Interviewer: The target is a putative phosphoglycerate mutase from Actinomycetes, or possibly one domain of it, and the binder is a 66-residue minibinder.

The target sequence: MTRPVASTDAIDAKAPTSTEVGAFVIVRHGQTEWSASGRHTGVTDIPLTPEGERQAASLRGALTQFDFGYTSASPRRRAWRTADLAGIADPQIDPDLAEWDYGTYEGMTREEIRRARPDWTIWTGTPVGGESAEEVEARARRVIERLLPTLRAGKDAIVFTHGHFSRVLATVWLALPTTAGVHLLLDPATVSILTEDRGDRVVARWNSPSAEARAATD

The starting binder: SALKYLKASLETLVIALKRYIELVKINAPEEEKERAKKIFEIQIGEFGEALEEFIEAVEGDDDDDR

Structure prediction before any mutation:
């Protein structure tokens, strides 16, 4: 029975100068009136507030570190407007990046929905006339499949999307049940980074404020 | 381009309209229909703004020159 830990030297001898998997950057759009008031916003094209625009513009500093070979945004104005203000020119518009379709719950707060369905969450109950978790999961898989070749080539990818959809992207990336998204908080205009570390899919950063906001707190 | 953003806004408007029409067709509760109608009205306004922005992008080119 041998016990040597022989592979450690091989790791050190081969510096990782080969292809690294690029960063999959996820941005939740900036604040809107409905995000600020807790209203479910899917298909409704509510614009950014002035604060939401300032938030989006502050992302420029955080995004300069990346070498993007894939840029896309949800068809909702709040998302592609965030991309524009963040300095990401001319992203592809990808309908699969749209927010969860809330059906008849569109525009309602959680409290309003719970008057009829007291225990409802998006994670445990399909909204009437909206998307099931399986349908949103399928869209998230398609998004990842489209950008994965860019990541494998060592280039970064960025998507501008929404709160619930970003959390589903993370659960699909990690091969977790979609309902695990309940455990992920995400604020407007934040940056999240998914990547691979030694062959494992990981969350490298989640819900990070902009680099300019970090610099200001120095 | 400016055109793809106008197109995205138009498609969003169509989605809201279809939602409202479907609720009317199935005789959904009045509160649900009214909410969908208000959302569609919001989309009309937002599309109007997107259209103005597009027109300005196309016409606001006054690099001429006179």
């Amino acid at each position: 029975m041998t016990r040597p830990v022989a592979s450690t030297d091989a790791i050190d001898a081969k510096a990782p100068t080969s292809t690294e998997v690029g960063a999959f950057v996820i941005v939740r759009h900036g604040q809107t009136e409905w995000s600020a008031s807790g209203r479910h916003t899917g298909v409704t094209d509510i614009p950014l507030t002035p604060e939401g625009e300032r938030q989006a513009a502050s992302l420029r500093g955080a995004l300069t570190q990346f070498d993007f070979g894939y840029t896309s945004a949800s068809p909702r104005r709040r998302a592609w407007r965030t991309a524009d203000l963040a300095g990401i020119a001319d992203p592809q518009i990808d309908p699969d990046l749209a927010e969860w379709d809330y059906g008849t719950y569109e525009g309602m707060t959680r409290e309003e929905i719970r008057r009829a369905r007291p225990d409802w969450t998006i994670w445990t109950g399909t909204p009437v006339g909206g998307e099931s978790a399986e349908e949103v999961e399928a869209r998230a898989r398609r998004v990842i499949e489209r950008l994965l070749p860019t990541l494998r080539a060592g280039k970064d990818a960025i998507v501008f999307t929404h709160g619930h959809f970003s959390r589903v992207l993370a659960t699909v990336w990690l091969a977790l049940p979609t309902t695990a998204g309940v455990h992920l908080l995400l604020d407007p205009a934040t940056v999240s980074i998914l990547t691979e570390d030694r062959g494992d899919r990981v969350v490298a950063r989640w819900n990070s404020p902009s680099a300019e906001a970090r610099a200001a707190t120095d | 381009s400016a055109l793809k953003y106008l197109k995205a806004s138009l498609e969003t408007l169509v989605i809201a309209l279809k939602r409202y029409i479907e609720l009317v067709k199935i005789n959904a509760p009045e509160e649900e229909k009214e909410r969908a109608k208000k959302i569609f009205e919001i989309q009309i306004g937002e599309f109007g703004e997107a259209l103005e922005e597009f027109i300005e992008a196309v016409e606001g080119d006054d690099d001429d020159d006179r």

What is the site like?

Designer: It is mostly loops, with W34, R77 and W80 contributed by target helices, and it mixes charged and nonpolar side chains. The binder lays two helices across it. All structures and binding effects here are computed, not measured. Each mutant is compared with the template, meaning the best design so far.

Interviewer: What happens with E to L at position 53, in the binder's second helix?

Designer: The mutant ranks lower. E53 forms a salt bridge with the target's R77, whereas leucine finds no lasting partner. Losing that charge pair with nothing to replace it probably explains the drop. The starting design remains the template.

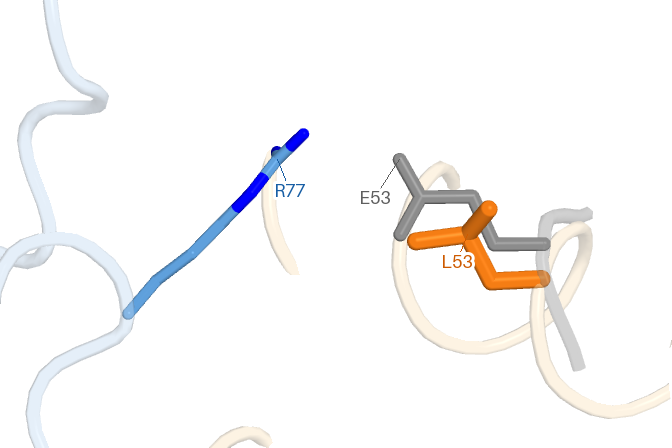
E to L at position 53 beside the target's R77, with the old side chain gray, the new one orange and target residues blue. Only one of the repeated predictions is pictured each time, with dashes for its possible hydrogen bonds; only those that persist from model to model count as bonds in the text.

Interviewer: What about Y to V at position 5, with E to K at position 49?

Designer: That pair is predicted to bind far more weakly and is dropped. In the template, Y5 on the first helix rests against the target's W80 and I93, while E49 on the second pairs with its R77. The mutant cannot be placed reliably, so its contacts are unknown. Valine may be too small and lysine may repel R77, but the effects cannot be separated.

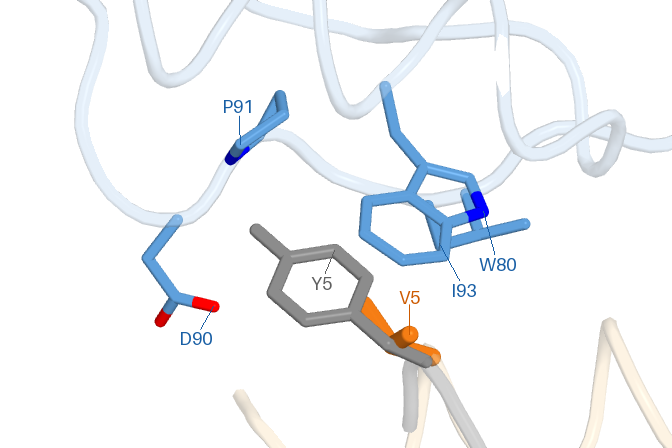
Y to V at position 5, with the target's W80, D90, P91 and I93.

Interviewer: And E to M at position 46?

Designer: It ranks higher and becomes the template. On the second helix, glutamate lies against the target's D45 and P47 and forms a salt bridge with R77. Methionine gives up the bridge but touches all three. A flexible, neutral side chain plausibly fits here without putting a negative charge beside D45.

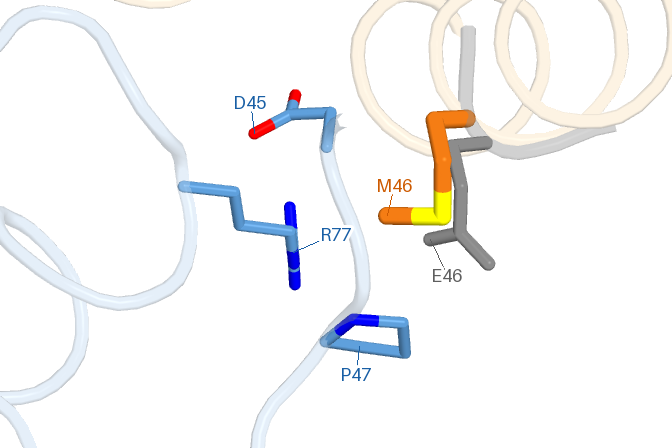
E to M at position 46, with the target's D45, P47 and R77.

Interviewer: How does T to P at position 12 fare, together with I to M at position 42?

Designer: This mutant is predicted to bind more tightly, and both edits join M46 in the template. In the first helix, proline loses threonine's hydrogen bond to the target's R76 but stays against D45 and R76. In the second, residue 42 shifts from the target's T44 and I46 to W34, an aromatic partner well suited to methionine.

Elsewhere, the binder's E11 gains a salt bridge to R76, and its R19 and M46 settle against the target's G103 and I46, respectively, while its K4 loses some contact with D90. Proline usually strains a helix, so a subtle repositioning may be involved, but neither edit can take the credit alone.

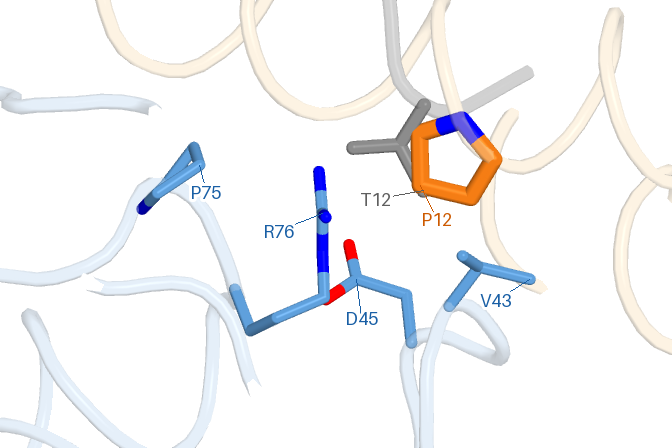
T to P at position 12, with the target's V43, D45, P75 and R76.

Interviewer: What does P to Y at position 12 do?

Designer: The ranking falls sharply, so proline stays. P12 nestles against the target's D45 and R76, but with tyrosine no dependable arrangement of the complex emerges. The large ring may simply lack room.

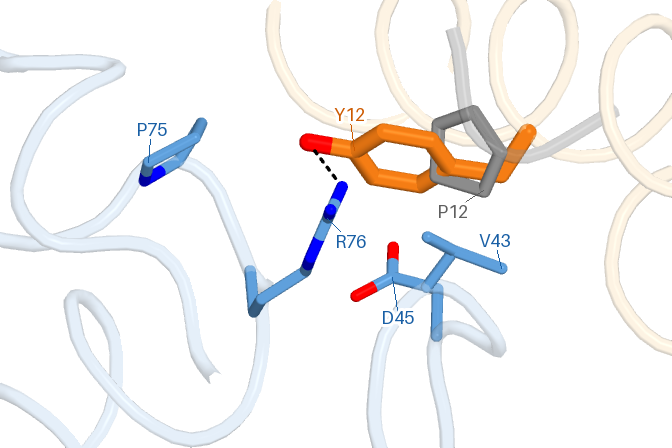
P to Y at position 12, with the target's V43, D45, P75 and R76.

Interviewer: And G to N at position 60?

Designer: It ranks about the same. This position lies late in the second helix, and neither residue keeps in contact with the target, which fits the lack of effect. The template keeps glycine.

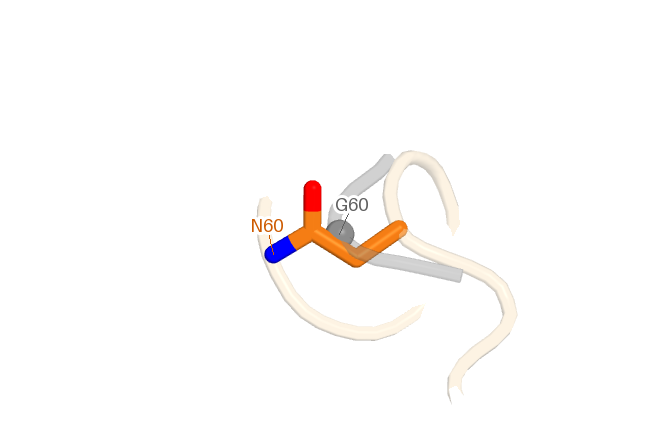
G to N at position 60, with no target residue near enough to draw.

Interviewer: What about I to L at position 39?

Designer: Predicted binding is essentially unchanged, and isoleucine stays. From the second helix, I39 touches the target's W34, T44 and E106. Leucine retains W34 and E106 but loses T44, suggesting that a similar nonpolar volume serves about equally well.

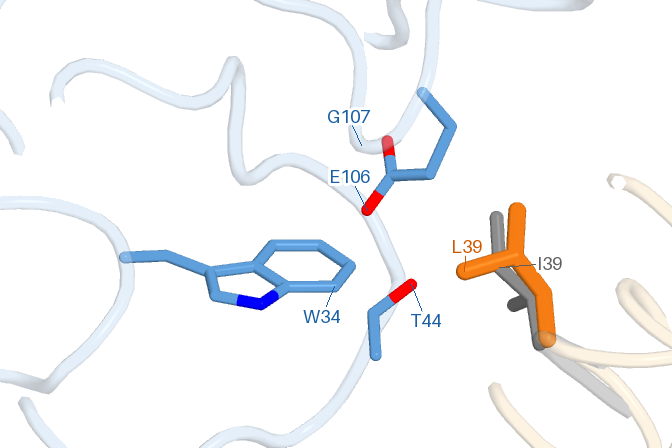
I to L at position 39, with the target's W34, T44, E106 and G107.

Interviewer: How about A to Y at position 8, plus E to K at position 41?

Designer: The mutant ranks about level with the template, and neither edit is kept. A8, in the first helix, touches the target's P75 and hydrogen-bonds through its backbone to R76. Tyrosine preserves both and also reaches the target's I93 and P95. Residue 41, in the second helix, has no stable target partner in either form. The contacts don't explain why the added packing brings no gain.

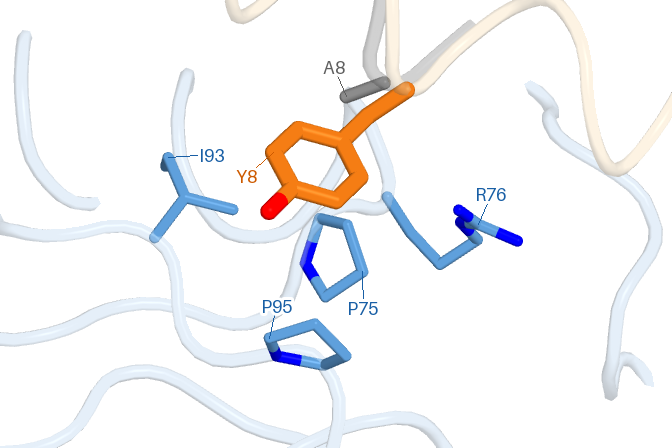
A to Y at position 8, with the target's P75, R76, I93 and P95.

Interviewer: What follows from Y to T at position 5?

Designer: It is predicted to bind much more weakly, so tyrosine stays. Where the ring lies against the target's W80 and I93, threonine only grazes R77 and W80. Along the same helix, K4 loses its hydrogen bond to the target's P91 backbone, and A8 and P12 lose their packing against P75 and R76, respectively. The ring appears to help seat this whole stretch.

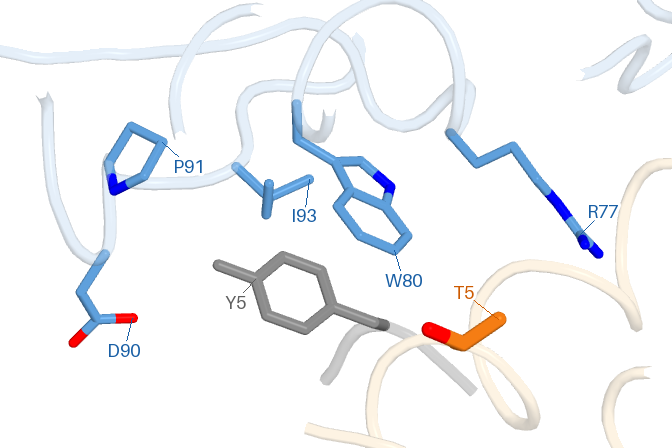
Y to T at position 5, with the target's R77, W80, D90, P91 and I93.

Interviewer: And P to S at position 12, with A to K at position 57?

Designer: Together they rank lower and are set aside. Serine hydrogen-bonds to the target's R76 but lacks proline's packing against D45 and R76, and the binder's E11 loses its salt bridge to R76. Neither residue at 57, in the second helix, engages the target steadily. Serine is thus the likelier cause, though it is not isolated.

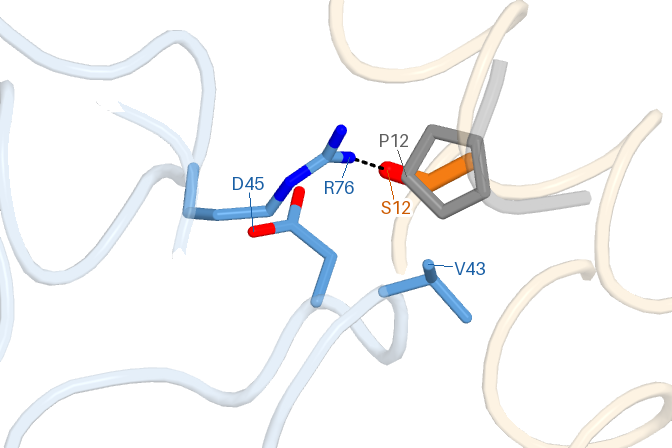
P to S at position 12, with the target's V43, D45 and R76.

Interviewer: What about Y to R at position 5, with E to H at position 53?

Designer: This mutant ranks far lower, leaving the template unchanged. Arginine still touches the target's W80 and pairs with D84, but loses I93. Histidine gives up the bridge to the target's R77. The binder's K4 also loses its bonds to D90 and P91, and its M42 leaves W34. New contacts, including a bridge from the binder's E49 to R77, apparently cannot compensate. Either edit could contribute.

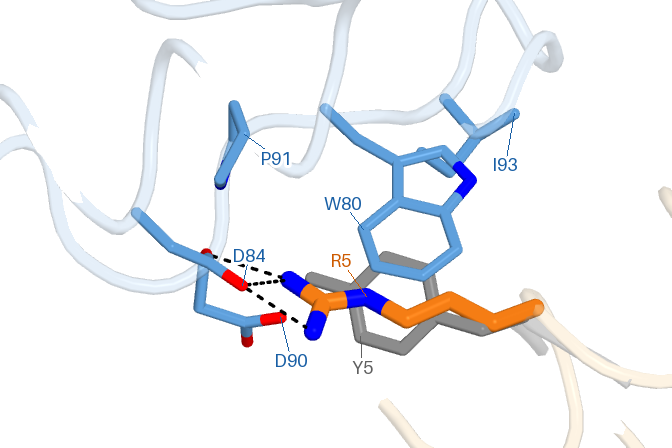
Y to R at position 5, with the target's W80, D84, D90, P91 and I93.

Interviewer: And Y to M at position 5, alone?

Designer: It is predicted to bind more weakly and is not kept. Methionine reaches the target's W80 but not I93. The binder's K4 loses its hold on P91 and I93, and its M46 comes away from the target's I46. The penalty is smaller than with threonine, suggesting that a long nonpolar chain partly substitutes for the ring.

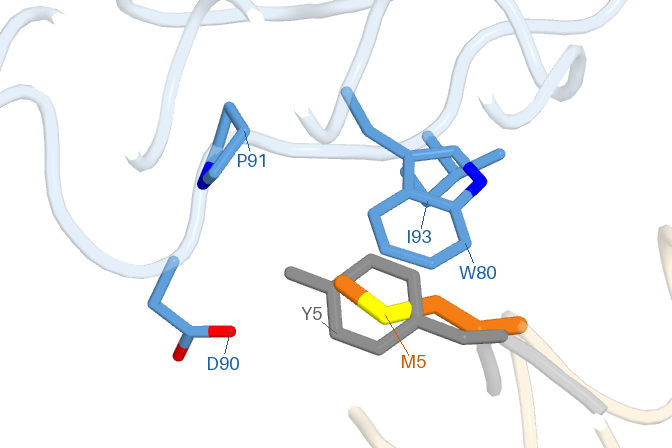
Y to M at position 5, with the target's W80, D90, P91 and I93.

Interviewer: How does A to I at position 8 do, with E to I at position 53?

Designer: There is no real change in rank, and the template stands. I8 touches the target's P75, W80 and I93, though the backbone hydrogen bond to R76 goes. I53 cannot pair with the target's R77, but the binder's E49 now does, and the M46 backbone hydrogen-bonds to that arginine too. These gains may offset the losses.

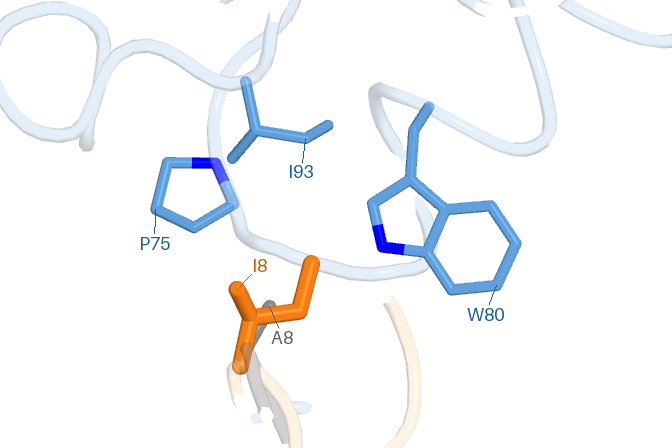
A to I at position 8, with the target's P75, W80 and I93.

Interviewer: What about K to Y at position 4, with E to Q at position 53?

Designer: The pair ranks lower, and neither edit is carried forward. Early in the first helix, K4 forms a salt bridge with the target's D90, hydrogen-bonds to the P91 backbone and leans on I93. Tyrosine sustains none of this, and glutamine loses the bridge to R77. The binder's Y5 also trades I93 for R77, while its A8 leaves P75. Both lost charges may matter.

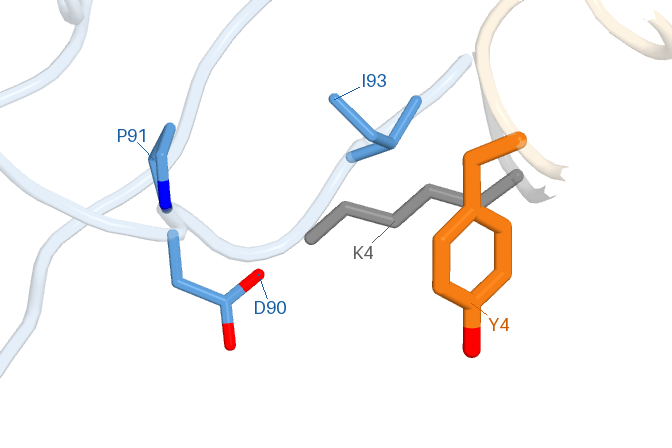
K to Y at position 4, with the target's D90, P91 and I93.

Interviewer: And Q to I at position 43?

Designer: Weaker binding is predicted, so glutamine stays. Both side chains reach from the second helix to the target's T44, but isoleucine cannot make glutamine's hydrogen bond to the D45 backbone. The binder's P12 also loses contact with D45. That hydrogen bond probably helps hold the binder against this loop.

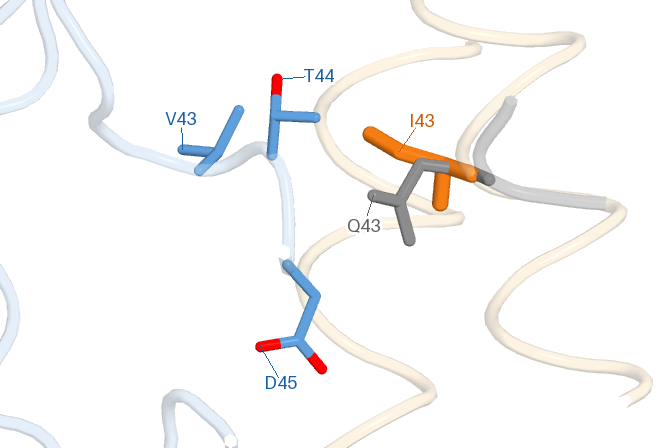
Q to I at position 43, with the target's V43, T44 and D45.

Interviewer: Which design comes out best overall?

Designer: The one carrying T to P at position 12, I to M at position 42 and E to M at position 46. It ranks far higher than the start, and its interface is predicted with confidence.

Its sequence: SALKYLKASLEPLVIALKRYIELVKINAPEEEKERAKKIFEMQIGMFGEALEEFIEAVEGDDDDDR

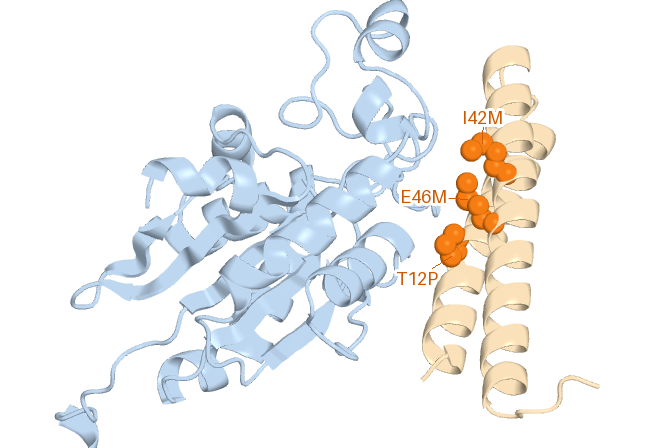
The whole final complex, with the target pale blue, the binder pale orange and side chains that differ from the start as orange spheres.

Interviewer: So what does this target want from a binder?

Designer: On the first helix, the predictions favor lysine at 4 for the target's D90 and P91, tyrosine at 5 spanning W80 and I93, and compact proline at 12 against D45 and R76. The binder's E11 and R19 add charge pairs with R76 and D101, though neither position is varied.

On the second helix, they favor isoleucine or leucine at 39 beside the target's W34, glutamine at 43 to bond with the D45 backbone, and methionine over glutamate at 46. Methionine at 42 also meets W34, but is supported only in combination with P12. An acidic partner for the target's R77 seems useful, from position 53 or perhaps 49.

Position 8 appears to tolerate larger side chains, with no evident gain. The predictions argue against smaller or charged replacements for Y5, a bulky ring at 12, a nonpolar residue at 43, and removing charge pairs without compensating contacts.